Client: The target is a DUF4939 domain-containing protein from Heterobasidion irregulare: MSGQASTFTDTPPTTVQSGRGKVKLPDNYTGDHIESQKFMLQCLLLFTAESDRYKTDQDKISLVLSCMRYGTAGAWVENFLLKSVGVDPPTDLGTWMNFLAKFRLQFRETGKTNKA

The starting design is a 64-residue minibinder: MSEFLKLREEIAERFADLSEKAAKRAAKIIIYQKYGEDGLKMFKENEDYFEEKLKEVKEKRKNQ

Co-folded model of the target and the binder:
Amino acid sequence: MSGQASTFTDTPPTTVQSGRGKVKLPDNYTGDHIESQKFMLQCLLLFTAESDRYKTDQDKISLVLSCMRYGTAGAWVENFLLKSVGVDPPTDLGTWMNFLAKFRLQFRETGKTNKA
Amino acid sequence: MSEFLKLREEIAERFADLSEKAAKRAAKIIIYQKYGEDGLKMFKENEDYFEEKLKEVKEKRKNQ
């Protein structure tokens, strides 16, 4: 209250929203395998800090997909989504653990998939 | 309804860098999961609005 109506200033008030969304969103991920671990750690930190917002595997997976923009990450997301095109009603995005495993296979191993 | 429209707009903003086909697929998956058959019907009946929002966001990002 007082911080928003401070007598000092032309400065816009510093507003902290009610404890939500204050951990920084992950940087956009373009598919550089060197950056993939950092990107995923940013996602995991966010999910922990804002567990009320990211309650379900669907919430977590959709957040990750939406941050994978451009480059080989964008292409991968395109394929991920289009694999099931034509399935009606649509199935969900699967489990978080399965998604994370797929992500790590694709982006930690220099772009090659080895299923052995 | 207002939450539905906000979600649809948010999905368009989040996935605007994908092809229209992929963005629409993401929307169907997310909306069905949250709102079921009724939400999916609403999305399908009003796909033009989603498509229009995608175009707006793509143009905005192109001008960055």

How does it sit?

Consultant: Every structure and outcome here is computed, with nothing measured in an assay. In the binder's loop after helix 1, Phe15 rests against target Leu65 and Ser66, while Asp17 and Ser19 hydrogen-bond to target Tyr70 and Glu78, respectively. Helix 2 lies along target Leu81, Leu82 and Val85 and reaches the loop around Pro90. Helix 3 pairs Lys44 with target Asp88. This design is our reference until a mutant outranks it.

Client: What do F15L in the loop and L40K in helix 3 do?

Consultant: The mutant ranks far worse. No reliable pose emerges, so the new contacts are unknown. Leucine may fill Phe15's place poorly, and lysine adds charge where Leu40 grazed the target's Pro89 and Pro90, but the effects cannot be separated.

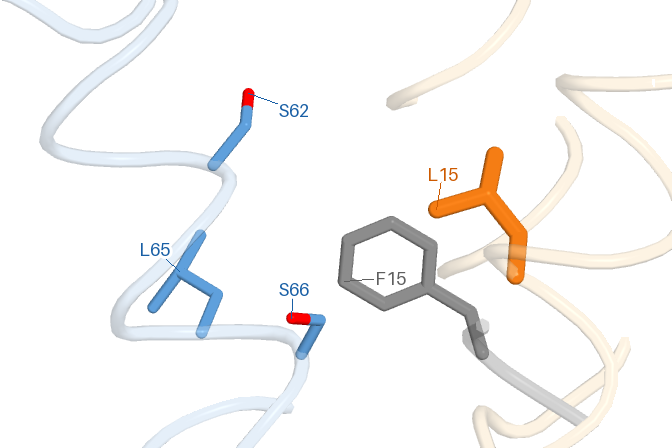
F15L is shown with target Ser62, Leu65 and Ser66, the old side chain gray, the new one orange and target residues blue. Here and below, any dashes link polar atoms that lie close in one sampled model; the description keeps to bonds found in a majority of the models.

Client: And D17T in the loop, with Q33R in helix 2?

Consultant: That is a far poorer predicted binder. Thr17 trades the hydrogen bond to target Tyr70 for one to the Arg69 backbone. Arg33 keeps glutamine's contact with target Gln58 and bonds to Thr56, while binder Ile29 loses target Asp92. These contacts do not readily explain so large a drop.

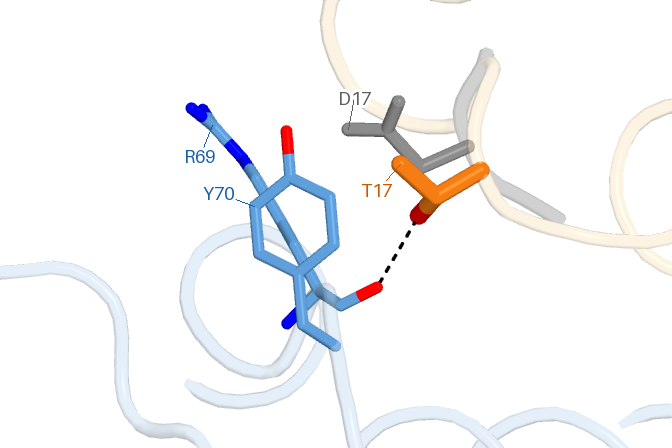
D17T is shown with target Arg69 and Tyr70.

Client: What about A22F in helix 2?

Consultant: It underperforms badly in silico. Ala22 sat against target Glu78 and Leu82, and the mutant cannot be placed with confidence. The gap probably has room for a methyl group but not a ring.

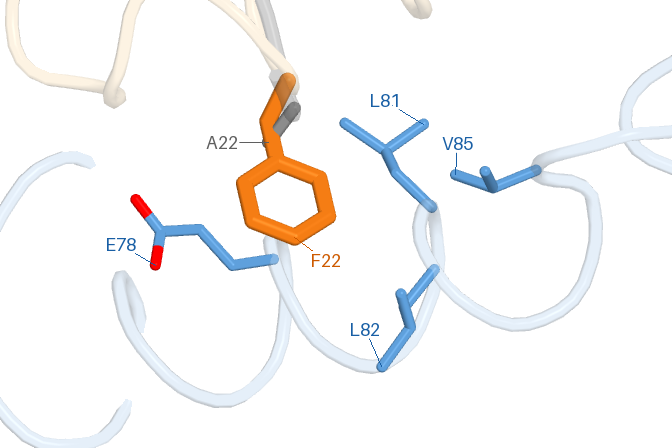
A22F is shown with target Glu78, Leu81, Leu82 and Val85.

Client: How does F15D fare?

Consultant: It ranks far worse, with no dependable pose. A short, charged side chain presumably cannot replace the ring against target Leu65, and burying it would cost favorable interactions with water.

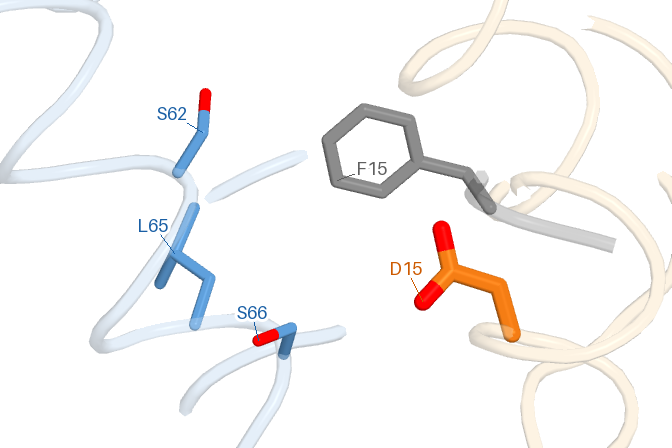
F15D is shown with target Ser62, Leu65 and Ser66.

Client: And K21R with R25A, both in helix 2?

Consultant: Predicted binding is much poorer. Arg25 lay across target Leu81, Ser84, Val85 and Pro90, hydrogen-bonding to Ser84 and Val87. Alanine keeps only the Leu81 and Val85 contacts. Arg21 still touches target Leu82 but loses Val85. The missing hydrogen bonds are a plausible cause, though neither mutation is isolated.

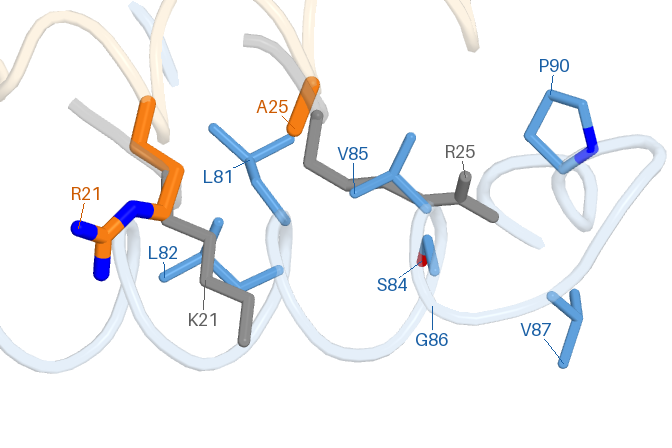
R25A and K21R are shown with target Leu81, Leu82, Ser84, Val85 and Val87.

Client: What does K28A do, further along that helix?

Consultant: It ranks about level, so the reference stays. Either side chain only brushes target Pro90. Binder Lys44 loses its salt bridge to target Asp88, suggesting that pair contributes little.

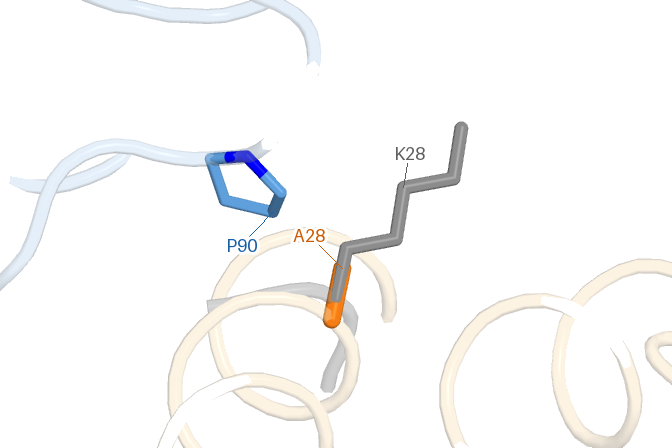
K28A is shown with target Pro90.

Client: What about R14Y, at the end of helix 1, with F15N?

Consultant: The pair underperforms by a wide margin in silico. Both original residues touched target Ser66, and the mutant has no trustworthy pose. Losing Phe15's nonpolar ring fits the earlier results, although Tyr14 may contribute.

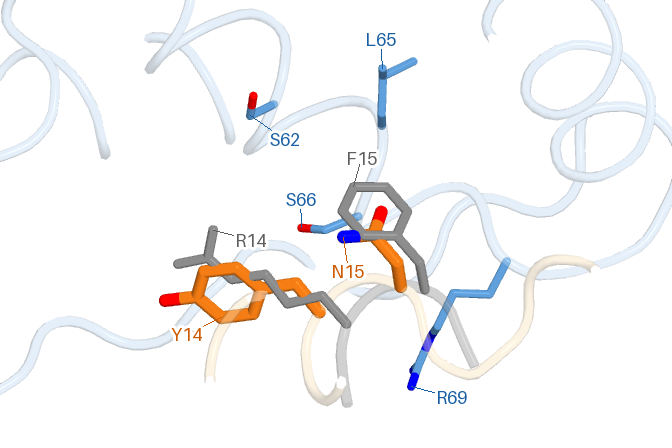
R14Y and F15N are shown with target Ser62, Leu65, Ser66 and Arg69.

Client: And R25H in helix 2, with R61Q in helix 3?

Consultant: This mutant ranks better and becomes the reference, carrying both mutations forward. His25 gives up arginine's reach to target Val87 and Pro90 but keeps the Leu81 and Val85 packing and the Ser84 hydrogen bonds. Arg61 sat near target Arg69, positive beside positive, whereas neutral Gln61 hydrogen-bonds to target Tyr70. Binder Ile29 and Leu40 also settle against target Pro90. Less repulsion and the added packing may both help, but neither mutation can take sole credit.

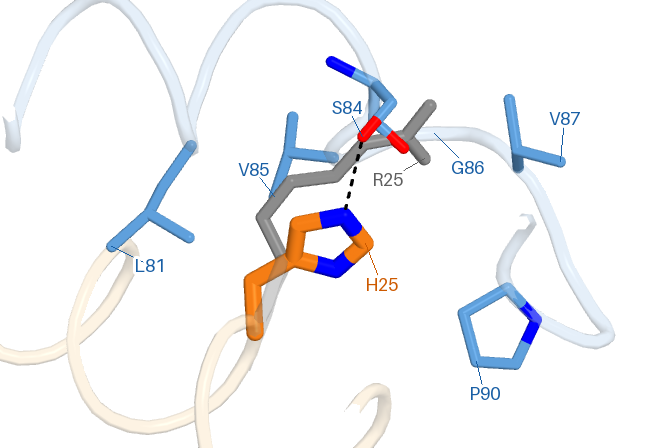
R25H is shown with target Leu81, Ser84, Val85, Val87 and Pro90.

Client: How does I30T in helix 2 compare with that reference?

Consultant: It ranks worse. Ile30 leaned on target Ser62, while threonine makes no lasting contact, probably because it is too short.

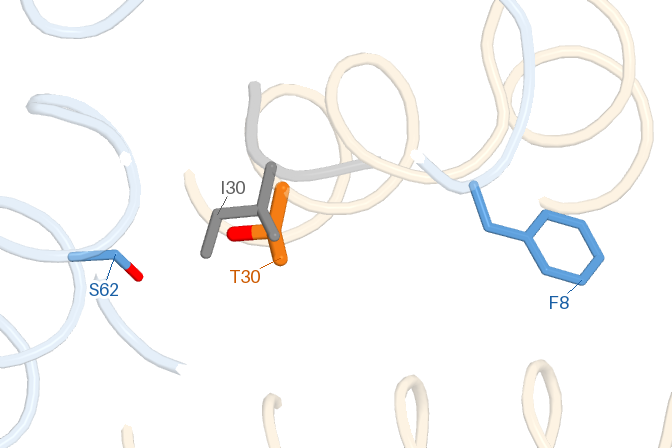
I30T is shown with target Phe8 and Ser62.

Client: And E10A with I11M, in helix 1?

Consultant: They make a poorer predicted binder. Glu10 only skimmed target Arg53, and Ile11, Ala10 and Met11 have no persistent target contact. Binder Ile29 slips off target Pro90, but nothing local explains the result.

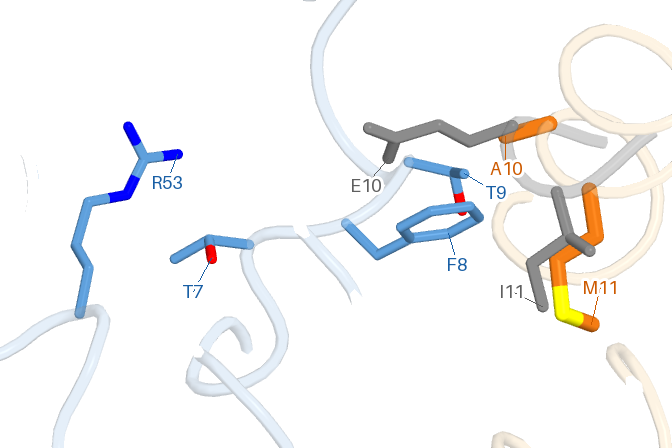
E10A and I11M are shown with target Thr7, Phe8, Thr9 and Arg53.

Client: What about Y32H and K34H, in helix 2?

Consultant: The ranking is essentially unchanged, and neither is kept. His32 retains target Pro90 but loses Pro89. Lys34's salt bridge to target Asp59 gives way to histidine packing against target Pro13. The binder also shifts, so new contacts may offset the losses.

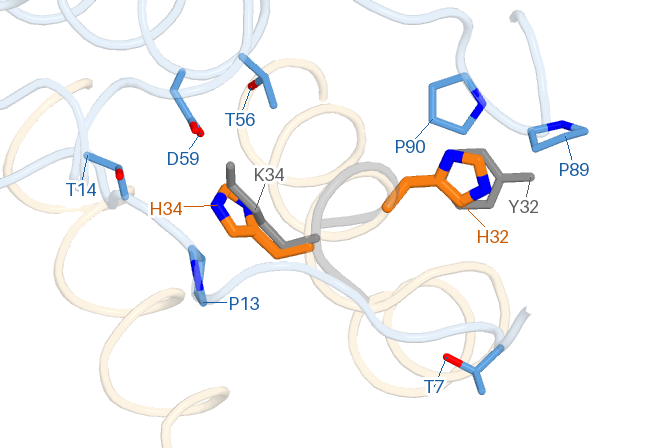
K34H and Y32H are shown with target Pro13, Asp59, Pro89 and Pro90.

Client: What does D17E do in the loop?

Consultant: It underperforms in silico. In the current reference, Asp17 forms a salt bridge with target Arg69 and a hydrogen bond to the Tyr70 backbone. Glutamate merely rests against that tyrosine. The charge is the same, so the extra methylene probably misplaces the carboxylate.

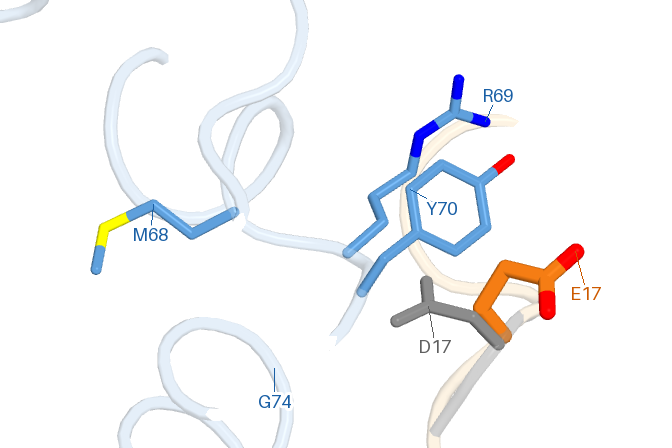
D17E is shown with target Met68, Arg69, Tyr70 and Gly74.

Client: And E10W with F15T?

Consultant: That mutant ranks far worse. Thr15 loses the ring's contacts with target Leu65 and Ser66, and Trp10 only grazes target Thr11, Pro12 and Ser66. The pose moves, parting binder His25 from target Leu81 and binder Ile30 from target Ser62. This suggests Phe15 helps seat the whole binder, although tryptophan could also disturb it.

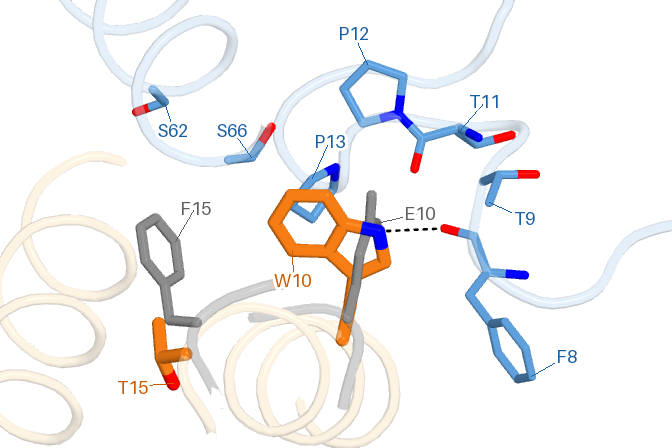
E10W and F15T are shown with target Thr11, Pro12, Ser62 and Ser66.

Client: How does E3M fare, early in helix 1?

Consultant: It outperforms the reference in silico and replaces it. Neither glutamate nor methionine holds a target contact here. Binder Arg14 gains a hydrogen bond to the backbone of target Ser66, but also approaches the like-charged Arg69. The benefit may be indirect, and the contacts do not settle it.

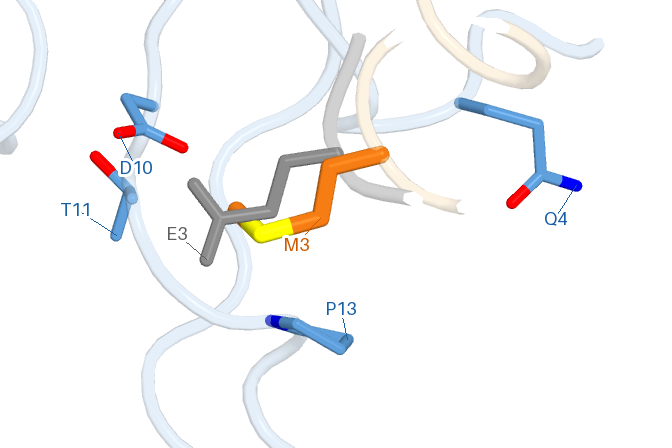
E3M is shown with target Gln4, Asp10, Thr11 and Pro13.

Client: What about I30R in helix 2?

Consultant: The result is a much poorer predicted binder. Arg30 keeps the contact with target Ser62, adds a hydrogen bond to it and forms a salt bridge with target Asp59. However, binder Leu18 loses target Glu78, and binder Ile29 loses target Pro90. Accommodating a long, charged side chain may cost more than its new bonds return.

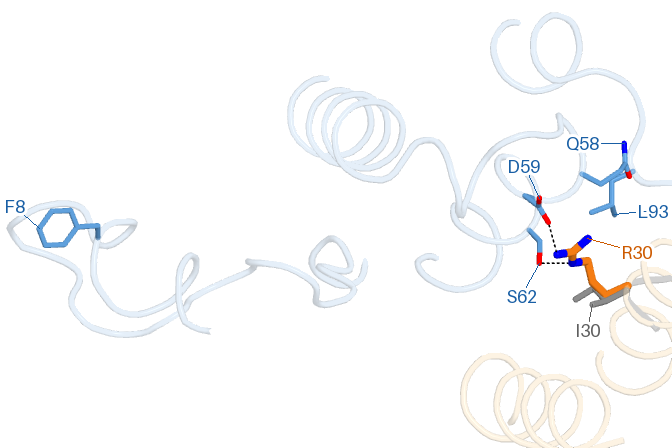
I30R is shown with target Gln58, Asp59, Ser62 and Leu93.

Client: And L7F in helix 1?

Consultant: It ranks worse. Neither side chain engages the target steadily. Binder Asp17 stops packing against target Arg69, although binder Arg14 also escapes that residue's like charge. The ring might disturb how helix 1 sits, but the cause is unclear.

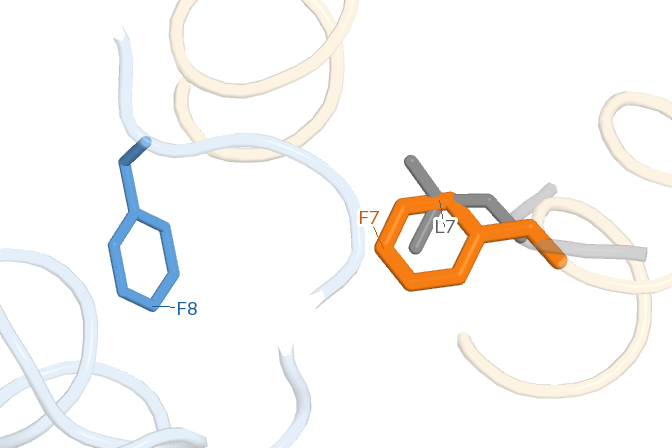
L7F is shown with target Phe8.

Client: Which design comes out best overall?

Consultant: The one carrying E3M, R25H and R61Q, which ranks far better than the start and has a confidently predicted interface: MSMFLKLREEIAERFADLSEKAAKHAAKIIIYQKYGEDGLKMFKENEDYFEEKLKEVKEKQKNQ

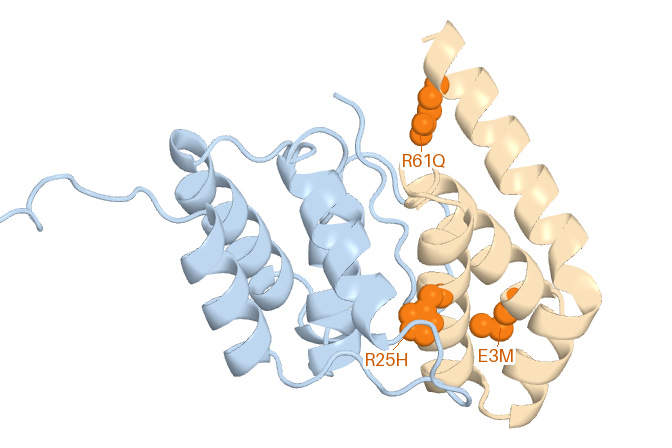
The final complex shows the target in pale blue, the binder in pale orange, and binder Met3, His25 and Gln61 as orange spheres.

Client: So what does this target want from a binder?

Consultant: In the binder's loop, the predictions favor Phe15's ring against target Leu65 and Ser66, since every mutant lacking it ranks far worse. They also favor the short acid Asp17 beside target Arg69 and Tyr70. Binder Leu18 and Ser19 engage target Val77 and Glu78, though neither is varied.

Along helix 2, they favor small Ala22, nonpolar Ile30, and a residue at 25, such as histidine, that both packs and hydrogen-bonds to target Ser84. Neutral Gln61 is favored together with His25, and Met3 helps without an evident contact.

They argue against bulk at 22, a longer acid at 17, and threonine or arginine at 30. Extra polar bonds are no guarantee of better predicted binding, especially when existing packing is lost.